A leucine on a helix of the target, a PhnB-like domain-containing protein, lay at the centre of this site, with a glutamate one turn away and small alanines close by. The starting nanobody covered that leucine with CDR2, while CDR3 reached along the helix to the strand beyond it. All structures and outcomes here were computed, so the rankings reflect predicted interfaces rather than measured affinities.

Target sequence: MQLSVYALYDGQCHSAMSFYQQVFGGELHLIKVKDSPMQPMFPEALQERVLNARLTSNEVDISASDWLHPTEQPKPGNMLCLYLRGGSVSRTREIFALLAAQAIVTDPLTEQPFGLYGALNDNFGVRWMFHATLDQA

Starting nanobody: QLQLVESGGGLVQPGGSLRLSCEASGFSIRYYPMGWYRQAPGKQRELVAFITTSGRTLYADSVKGRFTISRDNAKNTVYLQMNSLRPEDTAIYYCAAFELTSDYYTRYWGKGTPVTVSS

Predicted complex (target, then binder):
């Protein structure tokens, strides 16, 4: 049993997951309603929605979909963050810069007493937080 | 004072090509991630292409395989090569420089260069 990240979008799943694949690399597996066994169960308006997607790389394992709920929509929040830590300073700076291309930076990536720290809200509604231990012997 | 000046826009037929240039003054682009963004009438400004200081690139899904961002640090210029242009590529294209690692976050924009793709 393993805890994992699952993101719910309102039509942006393919764009978001493709963006994350460009940032992190790895394998993106994605299936739309129209290309799945669920196709006859949904109206034409929902056929382009992503039924399920998963991006796996050395750094992330993110699953996602376009939520098919009949009356509810996903609501971005600020309580939970996707927390990237344990990488090198160089790699952390690179990932931060790439994610910032489609984001509002809330906490610039700067050196703090506890290490390199930063945070941003991306344009797909996901908040990211970053930490790296400074390069030292 | 940071300045970014875009050029190379214009009118082009569908399937045609353009090369946009963004010349920076007042700073060296080699220390800044750079990007191209576009805004069509009545739409929000969107990312087209982005390049880091180390040369890593990102592209919007709609332009991937057709557009190429590059940088020439010696000429202090960033380029966007746009091939196989479509009417939906019609927009004002903006160059941007990003300060992401200082005590503050700042994004600097050019004035934009219009691109029209039509018959």
């Amino acid at each position: 049993m393993q805890l994992s990240v699952y993101a719910l979008y309102d039509g942006q799943c393919h764009s978001a997951m493709s963006f994350y694949q460009q940032v992190f690399g790895g394998e993106l597996h994605l299936i739309k309603v129209k290309d799945s066994p669920m196709q006859p169960m949904f109206p034409e308006a929902l056929q382009e929605r992503v039924l399920n997607a998963r991006l796996t790389s050395n750094e992330v394992d993110i699953s996602a979909s376009d939520w098919l709920h009949p009356t509810e929509q996903p609501k971005p929040g600020n309580m939970l963050c996707l927390y990237l830590r344990g990488g090198s300073v160089s790699r952390t700076r690179e990932i931060f810069a790439l994610l910032a291309a489609q984001a509002i930076v809330t906490d610039p990536l700067t050196e703090q007493p506890f290490g390199l720290y930063g945070a941003l809200n991306d344009n797909f509604g996901v908040r990211w937080m970053f930490h790296a231990t400074l390069d030292q012997a | 004072q940071l300045q970014l000046v875009e050029s190379g826009g214009g009118l082009v037929q569908p399937g045609g090509s353009l090369r946009l240039s963004c010349e920076a003054s007042g700073f060296s682009i080699r220390y800044y991630p750079m990007g191209w963004y576009r805004q069509a009438p009545g739409k929000q400004r969107e990312l087209v292409a982005f390049i880091t200081t180390s040369g890593r690139t990102l592209y919007a899904d709609s332009v991937k395989g057709r557009f190429t961002i590059s940088r020439d640090n010696a000429k202090n210029t960033v380029y966007l090569q746009m091939n196989s242009l479509r009417p939906e590529d019609t927009a004002i294209y903006y160059c941007a420089a990003f300060e992401l690692t200082s005590d503050y976050y700042t994004r600097y924009w050019g004035k934009g260069t219009p691109v029209t793709v039509s018959s």

Residues are numbered sequentially along each chain, not by an antibody scheme. Each design was made from, and compared with, the best one so far, called the reference.

## Design 1: p.Ser102Arg

Relative to the starting reference, p.Ser102Arg made the nanobody a roughly equivalent predicted binder. Serine at this CDR3 position only grazed target Pro108 and Thr110, and arginine did the same despite its length and charge. The change was not kept.

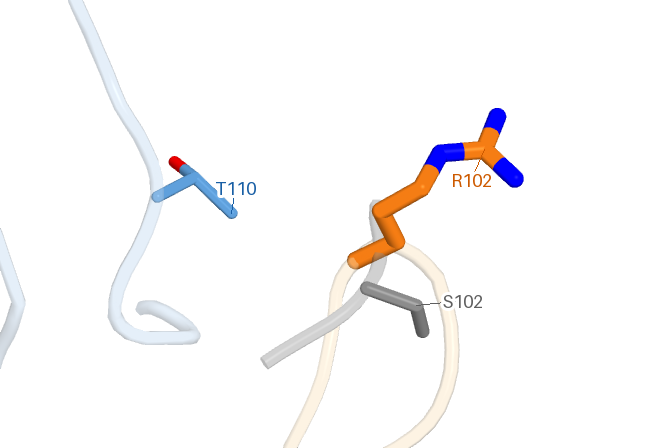
The p.Ser102Arg change near target Thr110, with the old side chain in gray, the new one in orange and the target in blue. Each close-up shows one of several predicted models, with close polar atoms joined by dashes; the discussion ignores those that don't recur across predictions.

## Design 2: p.Arg56Leu

Next came p.Arg56Leu in CDR2, which greatly worsened predicted binding. The arginine had formed a salt bridge with target Glu94, packed against Glu94 and Leu98, and hydrogen-bonded to the backbone of Gln22 and Val23. Leucine can supply none of those polar interactions, which probably explains why the variant could not be placed reliably on the target.

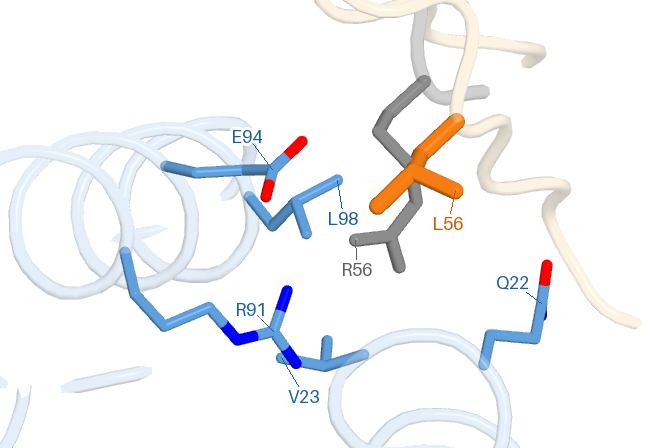
The p.Arg56Leu change with target Gln22, Val23, Arg91, Glu94 and Leu98.

## Design 3: p.Phe50Gly

Predicted binding under p.Phe50Gly was severely impaired. The CDR2 phenylalanine had rested on target Ala97, Leu98 and Ala101, a nonpolar helical face well suited to a flat ring. With glycine, no dependable binding geometry emerged. Removing the ring presumably left a hollow and may also have loosened the binder's backbone.

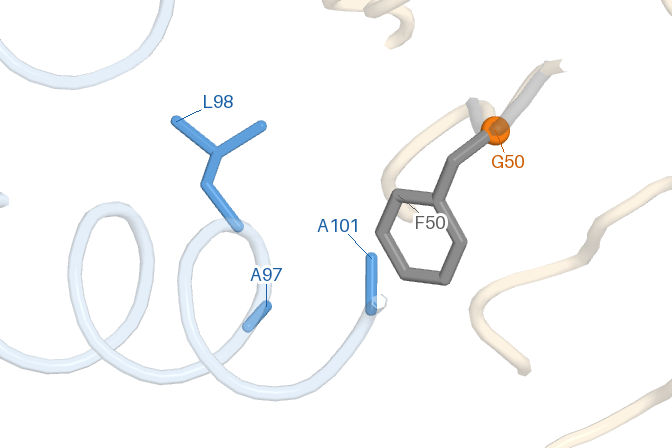
The p.Phe50Gly variant laid onto the reference pose, with target Ala97, Leu98 and Ala101.

## Design 4: p.Thr101Ala

Compared with the reference, p.Thr101Ala gave a poorer predicted binder. This CDR3 threonine had only brushed target Arg93, yet the modelled complex became uncertain with alanine. So slight a contact does not explain the loss, although threonine may have helped to shape the loop.

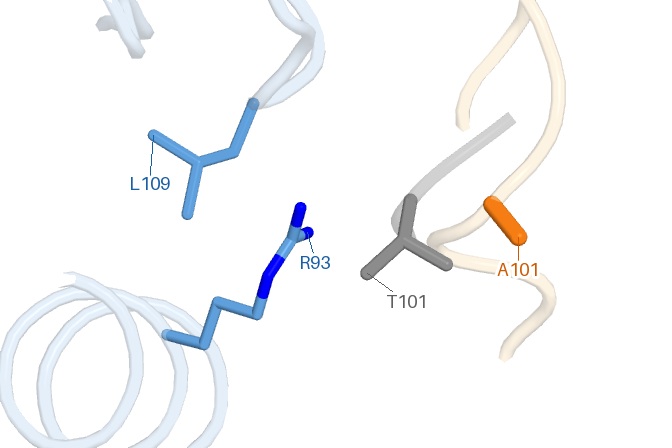
The p.Thr101Ala change with target Arg93 and Leu109.

## Design 5: p.Thr53Asp

This design carried p.Thr53Asp, which improved predicted binding. Neither threonine nor aspartate at this CDR2 position kept a consistent contact with the target, so the contacts offer no reason for the gain. The design became the reference, and Asp53 was carried forward.

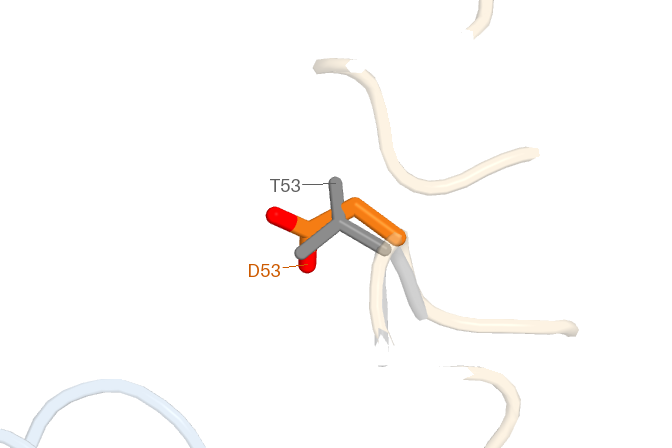
The p.Thr53Asp change, with no target residue close enough to be drawn.

## Design 6: p.Ser54Asn

Under p.Ser54Asn, modelled binding was greatly impaired. The CDR2 serine had sat just within reach of target Glu94, and the asparagine variant found no convincing position on the target. The larger amide may have disturbed the turn near the salt bridge made by binder Arg56, though no contact showed this.

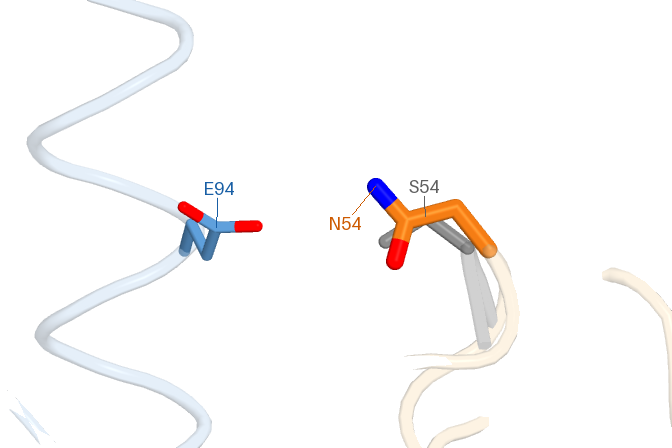
The p.Ser54Asn variant laid onto the reference pose, with target Glu94.

## Design 7: p.Tyr105Phe

Against the reference, p.Tyr105Phe made the nanobody a poorer predicted binder. The CDR3 tyrosine had packed against target Val105, and phenylalanine reached Pro108 as well. The wider packing did not account for the result. Because the side chains differ only by a hydroxyl, that group may have mattered for solvation or loop shape.

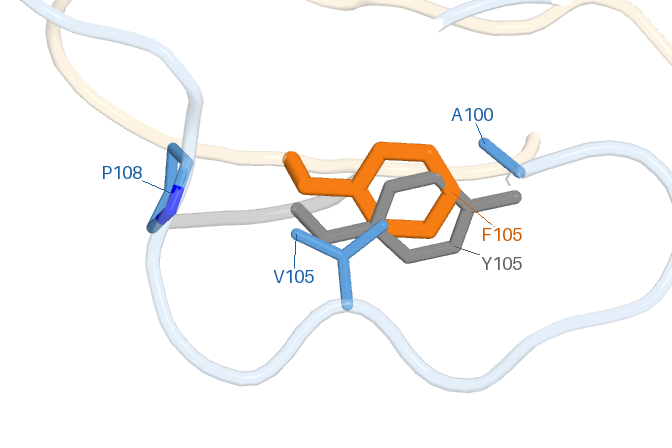
The p.Tyr105Phe change with target Ala100, Val105 and Pro108.

## Design 8: p.Asp103Met

Then came p.Asp103Met in CDR3, which worsened computed binding. Both side chains merely skimmed target Pro108. Elsewhere, binder Lys64 gained packing against target Gln22, and binder Leu100 gained a backbone-to-backbone hydrogen bond with target Leu109. These additions leave the decline unexplained, though a nonpolar side chain with little to bury against may have been a poor trade for aspartate.

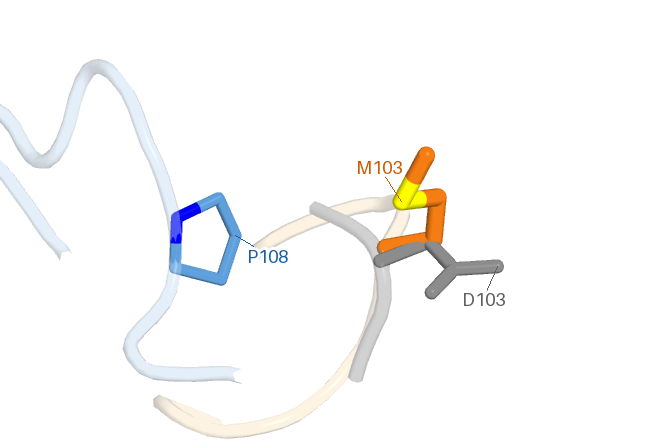
The p.Asp103Met change beside target Pro108.

## Design 9: p.Thr52Trp

Binding under p.Thr52Trp was predicted to be far weaker. The compact CDR2 threonine had fitted against target Leu98, whereas the tryptophan variant yielded no trustworthy complex. An indole ring was probably too bulky for a spot where binder Phe50 and Arg56 already crowded around the same leucine.

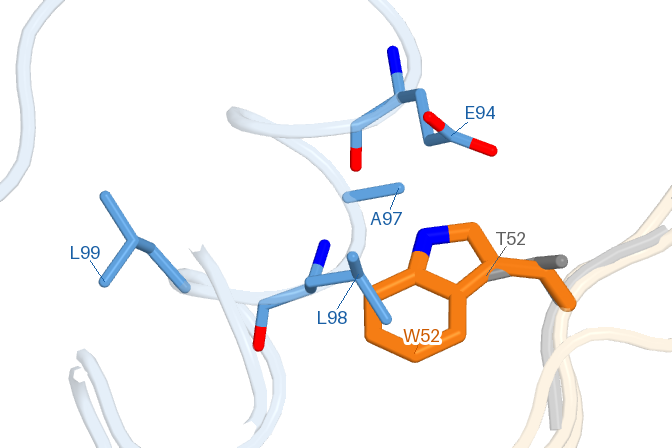
The p.Thr52Trp variant laid onto the reference pose, with target Glu94, Ala97, Leu98 and Leu99.

## Design 10: p.Leu100Asn

Relative to the reference, p.Leu100Asn made the nanobody a far better predicted binder. The CDR3 leucine had leaned on Ala97 and Ala100 in the target helix. Asparagine instead packed against Pro108 and Leu109 in a target loop and hydrogen-bonded to the Leu109 backbone. Loops often leave backbone groups free to pair with an amide, and this bond probably anchored CDR3. The design became the reference, carrying Asp53 and Asn100.

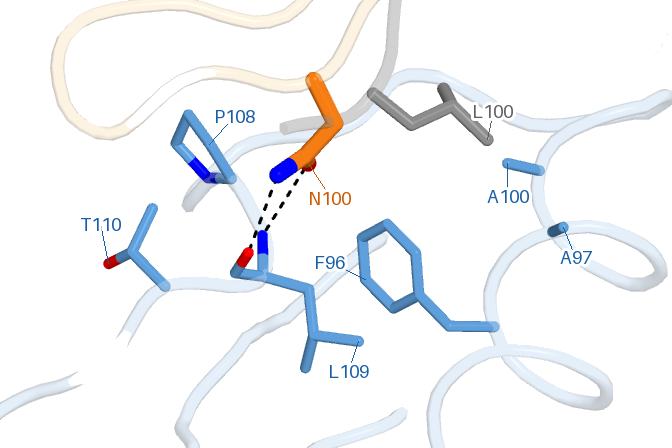
The p.Leu100Asn change with target Phe96, Ala97, Ala100, Pro108, Leu109 and Thr110.

## Design 11: p.Tyr105Phe

The new reference received p.Tyr105Phe, which greatly worsened predicted binding. Tyrosine now lay against target Phe96, Val105 and Pro108, and phenylalanine kept those partners while adding target Ala100. Losing the hydroxyl was thus unfavorable in both backgrounds, although no hydrogen bond from it to the target was seen that would explain why.

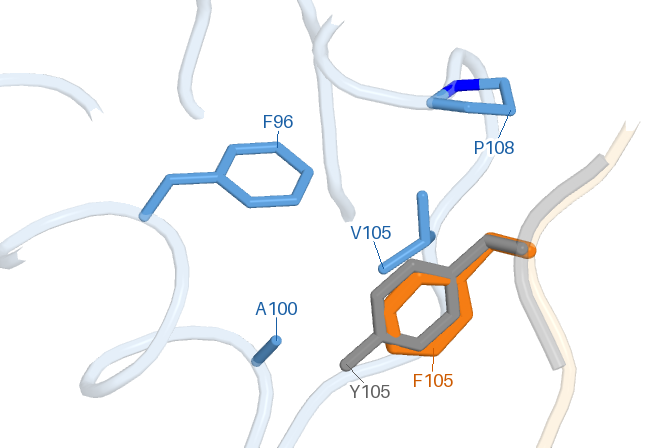
The p.Tyr105Phe change with target Phe96, Ala100, Val105 and Pro108.

## Design 12: p.Ser102Arg

Predicted binding under p.Ser102Arg was improved this time. Old and new side chains alike made only glancing contact with target Thr110, so no direct interaction explained the gain. The change had been neutral before binder Asp53 and Asn100 were present, suggesting that its value depended on its surroundings. Arg102 joined them in the new reference.

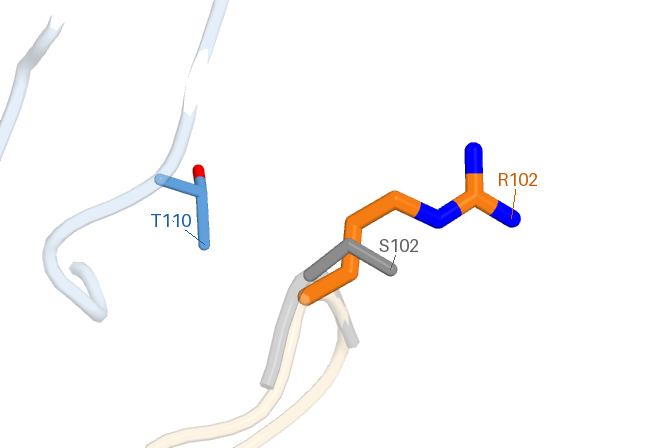
The p.Ser102Arg change beside target Thr110.

## Design 13: p.Asn100Asp

Compared with that reference, p.Asn100Asp gave a far poorer predicted binder. Aspartate lost the hydrogen bond to the backbone of target Leu109 and scarcely reached Pro108 or Leu109. It resembles asparagine in size, but its side chain is charged and cannot donate a hydrogen bond. The position therefore seemed to need a neutral donor.

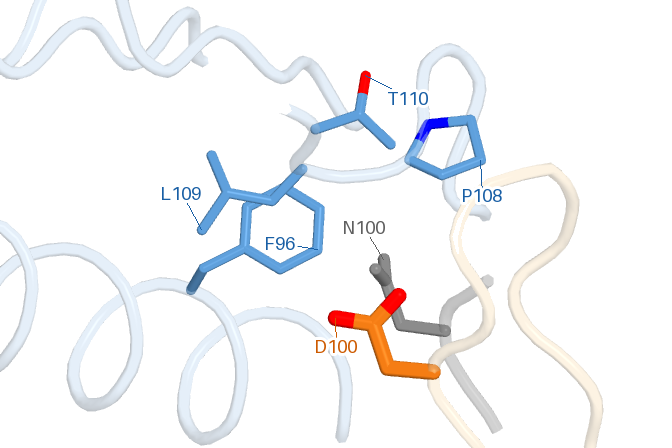
The p.Asn100Asp change with target Phe96, Pro108, Leu109 and Thr110.

## Design 14: p.Arg56Ser

Back in CDR2 came p.Arg56Ser, which sharply worsened modelled binding. The variant had no well-defined placement. Serine is polar, but probably too short to span target Glu94 and the backbone of Gln22 and Val23 as arginine had. Together with the leucine result, this suggested that reach and positive charge were valuable here, despite the like charge of target Arg91 nearby.

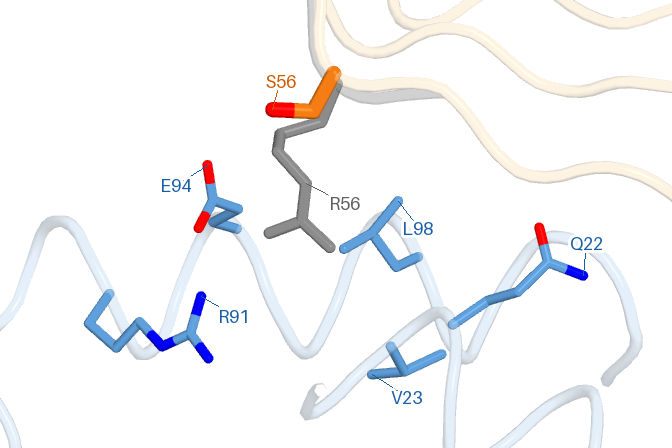
The p.Arg56Ser variant laid onto the reference pose, with target Gln22, Val23, Arg91, Glu94 and Leu98.

## Design 15: p.Leu58Thr

Under p.Leu58Thr, computed binding was severely impaired. The CDR2 leucine had bridged target helices, contacting Gln22 and Val23 on one and Leu98 on the other. With threonine, the arrangement of the complex was uncertain. The shorter, more polar side chain probably could not fill that junction.

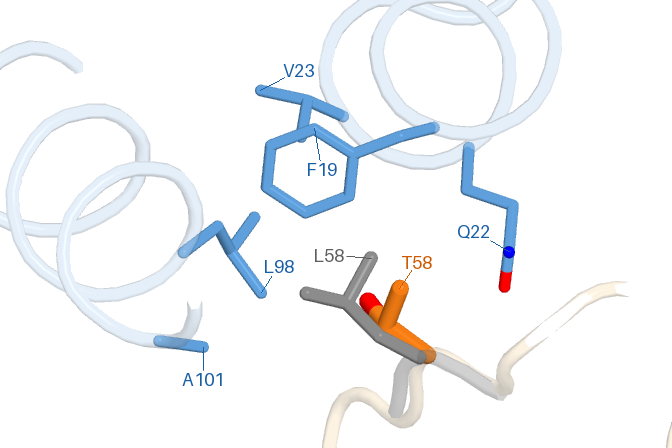
The p.Leu58Thr variant laid onto the reference pose, with target Phe19, Gln22, Val23, Leu98 and Ala101.

## Design 16: p.Phe98Asp

Relative to the reference, p.Phe98Asp made the nanobody a better predicted binder. The CDR3 phenylalanine had only grazed target Ala100, and aspartate made no lasting contact. Binder Arg107 also lost its hydrogen bond to the backbone of target Ala103. The contacts do not explain the gain, though replacing an underused hydrophobic ring may have suited the loop. Asp98 was carried into the new reference.

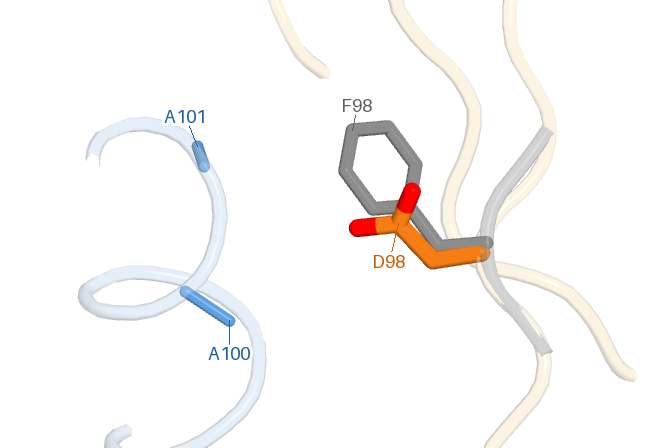
The p.Phe98Asp change with target Ala100 and Ala101.

## Design 17: p.Tyr105Met

This design carried p.Tyr105Met, which greatly worsened predicted binding. Tyrosine had covered target Phe96, Ala100, Val105 and Pro108, whereas methionine lay against Phe96, Pro108 and Leu109. Binder Asn100 lost both its packing on the target loop and its hydrogen bond to Leu109, and a new hydrogen bond from binder Asp61 to target His14 did not compensate. The flexible methionine may have intruded where the asparagine had been anchored. The reference was retained.

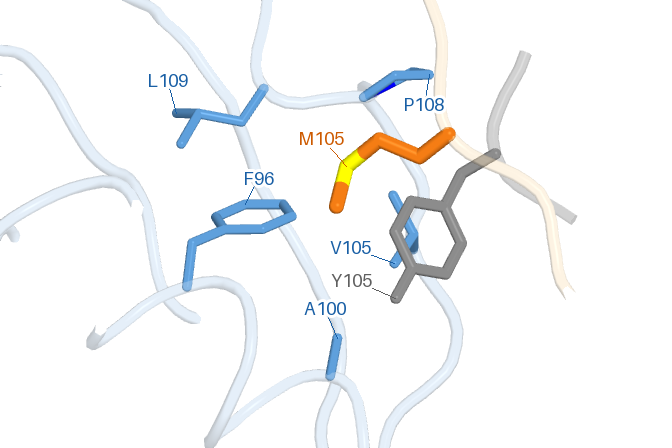
The p.Tyr105Met change with target Phe96, Ala100, Val105, Pro108 and Leu109.

## The resulting nanobody

The best overall was design 16, combining p.Thr53Asp, p.Phe98Asp, p.Leu100Asn and p.Ser102Arg. It was predicted to bind far better than the start, and its interface was modelled with confidence.

Final sequence: QLQLVESGGGLVQPGGSLRLSCEASGFSIRYYPMGWYRQAPGKQRELVAFITDSGRTLYADSVKGRFTISRDNAKNTVYLQMNSLRPEDTAIYYCAADENTRDYYTRYWGKGTPVTVSS

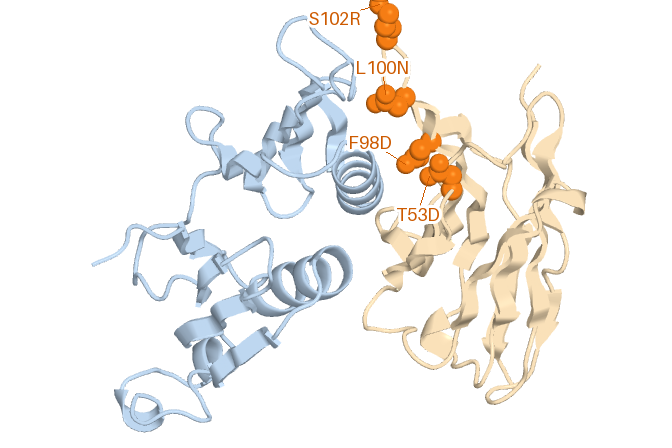
The whole final complex, with the target in pale blue, the binder in pale orange and the side chains that differ from the start as orange spheres.

## What this target wants

Around target Leu98, the predictions favored a closely fitted CDR2: an aromatic ring at binder position 50, a compact side chain at 52, a leucine-sized hydrophobe at 58, and arginine at 56 to reach target Glu94 and the backbone of Gln22 and Val23. In the final model, binder Tyr37, Leu47, Tyr59 and Arg107 added contacts with target Ala101, Gln102, Gln22 and Ala100, respectively, but these positions were never varied.

In CDR3, the predictions favored a neutral amide at position 100 to bond with the backbone of target Leu109, and tyrosine at 105 to cover the patch around target Phe96, Val105 and Pro108. They also favored binder Asp53, Asp98 and, in the later background, Arg102, for reasons the contacts did not reveal.

The changes to avoid, by these predictions, were shortening the binder's side chains at 50, 56 or 58, adding bulk at 52 or 54, placing a negative charge at 100, and exchanging Tyr105 for a purely nonpolar residue. Binder Thr101 and Asp103 were likewise preferred over their nonpolar replacements, even though they hardly met the target.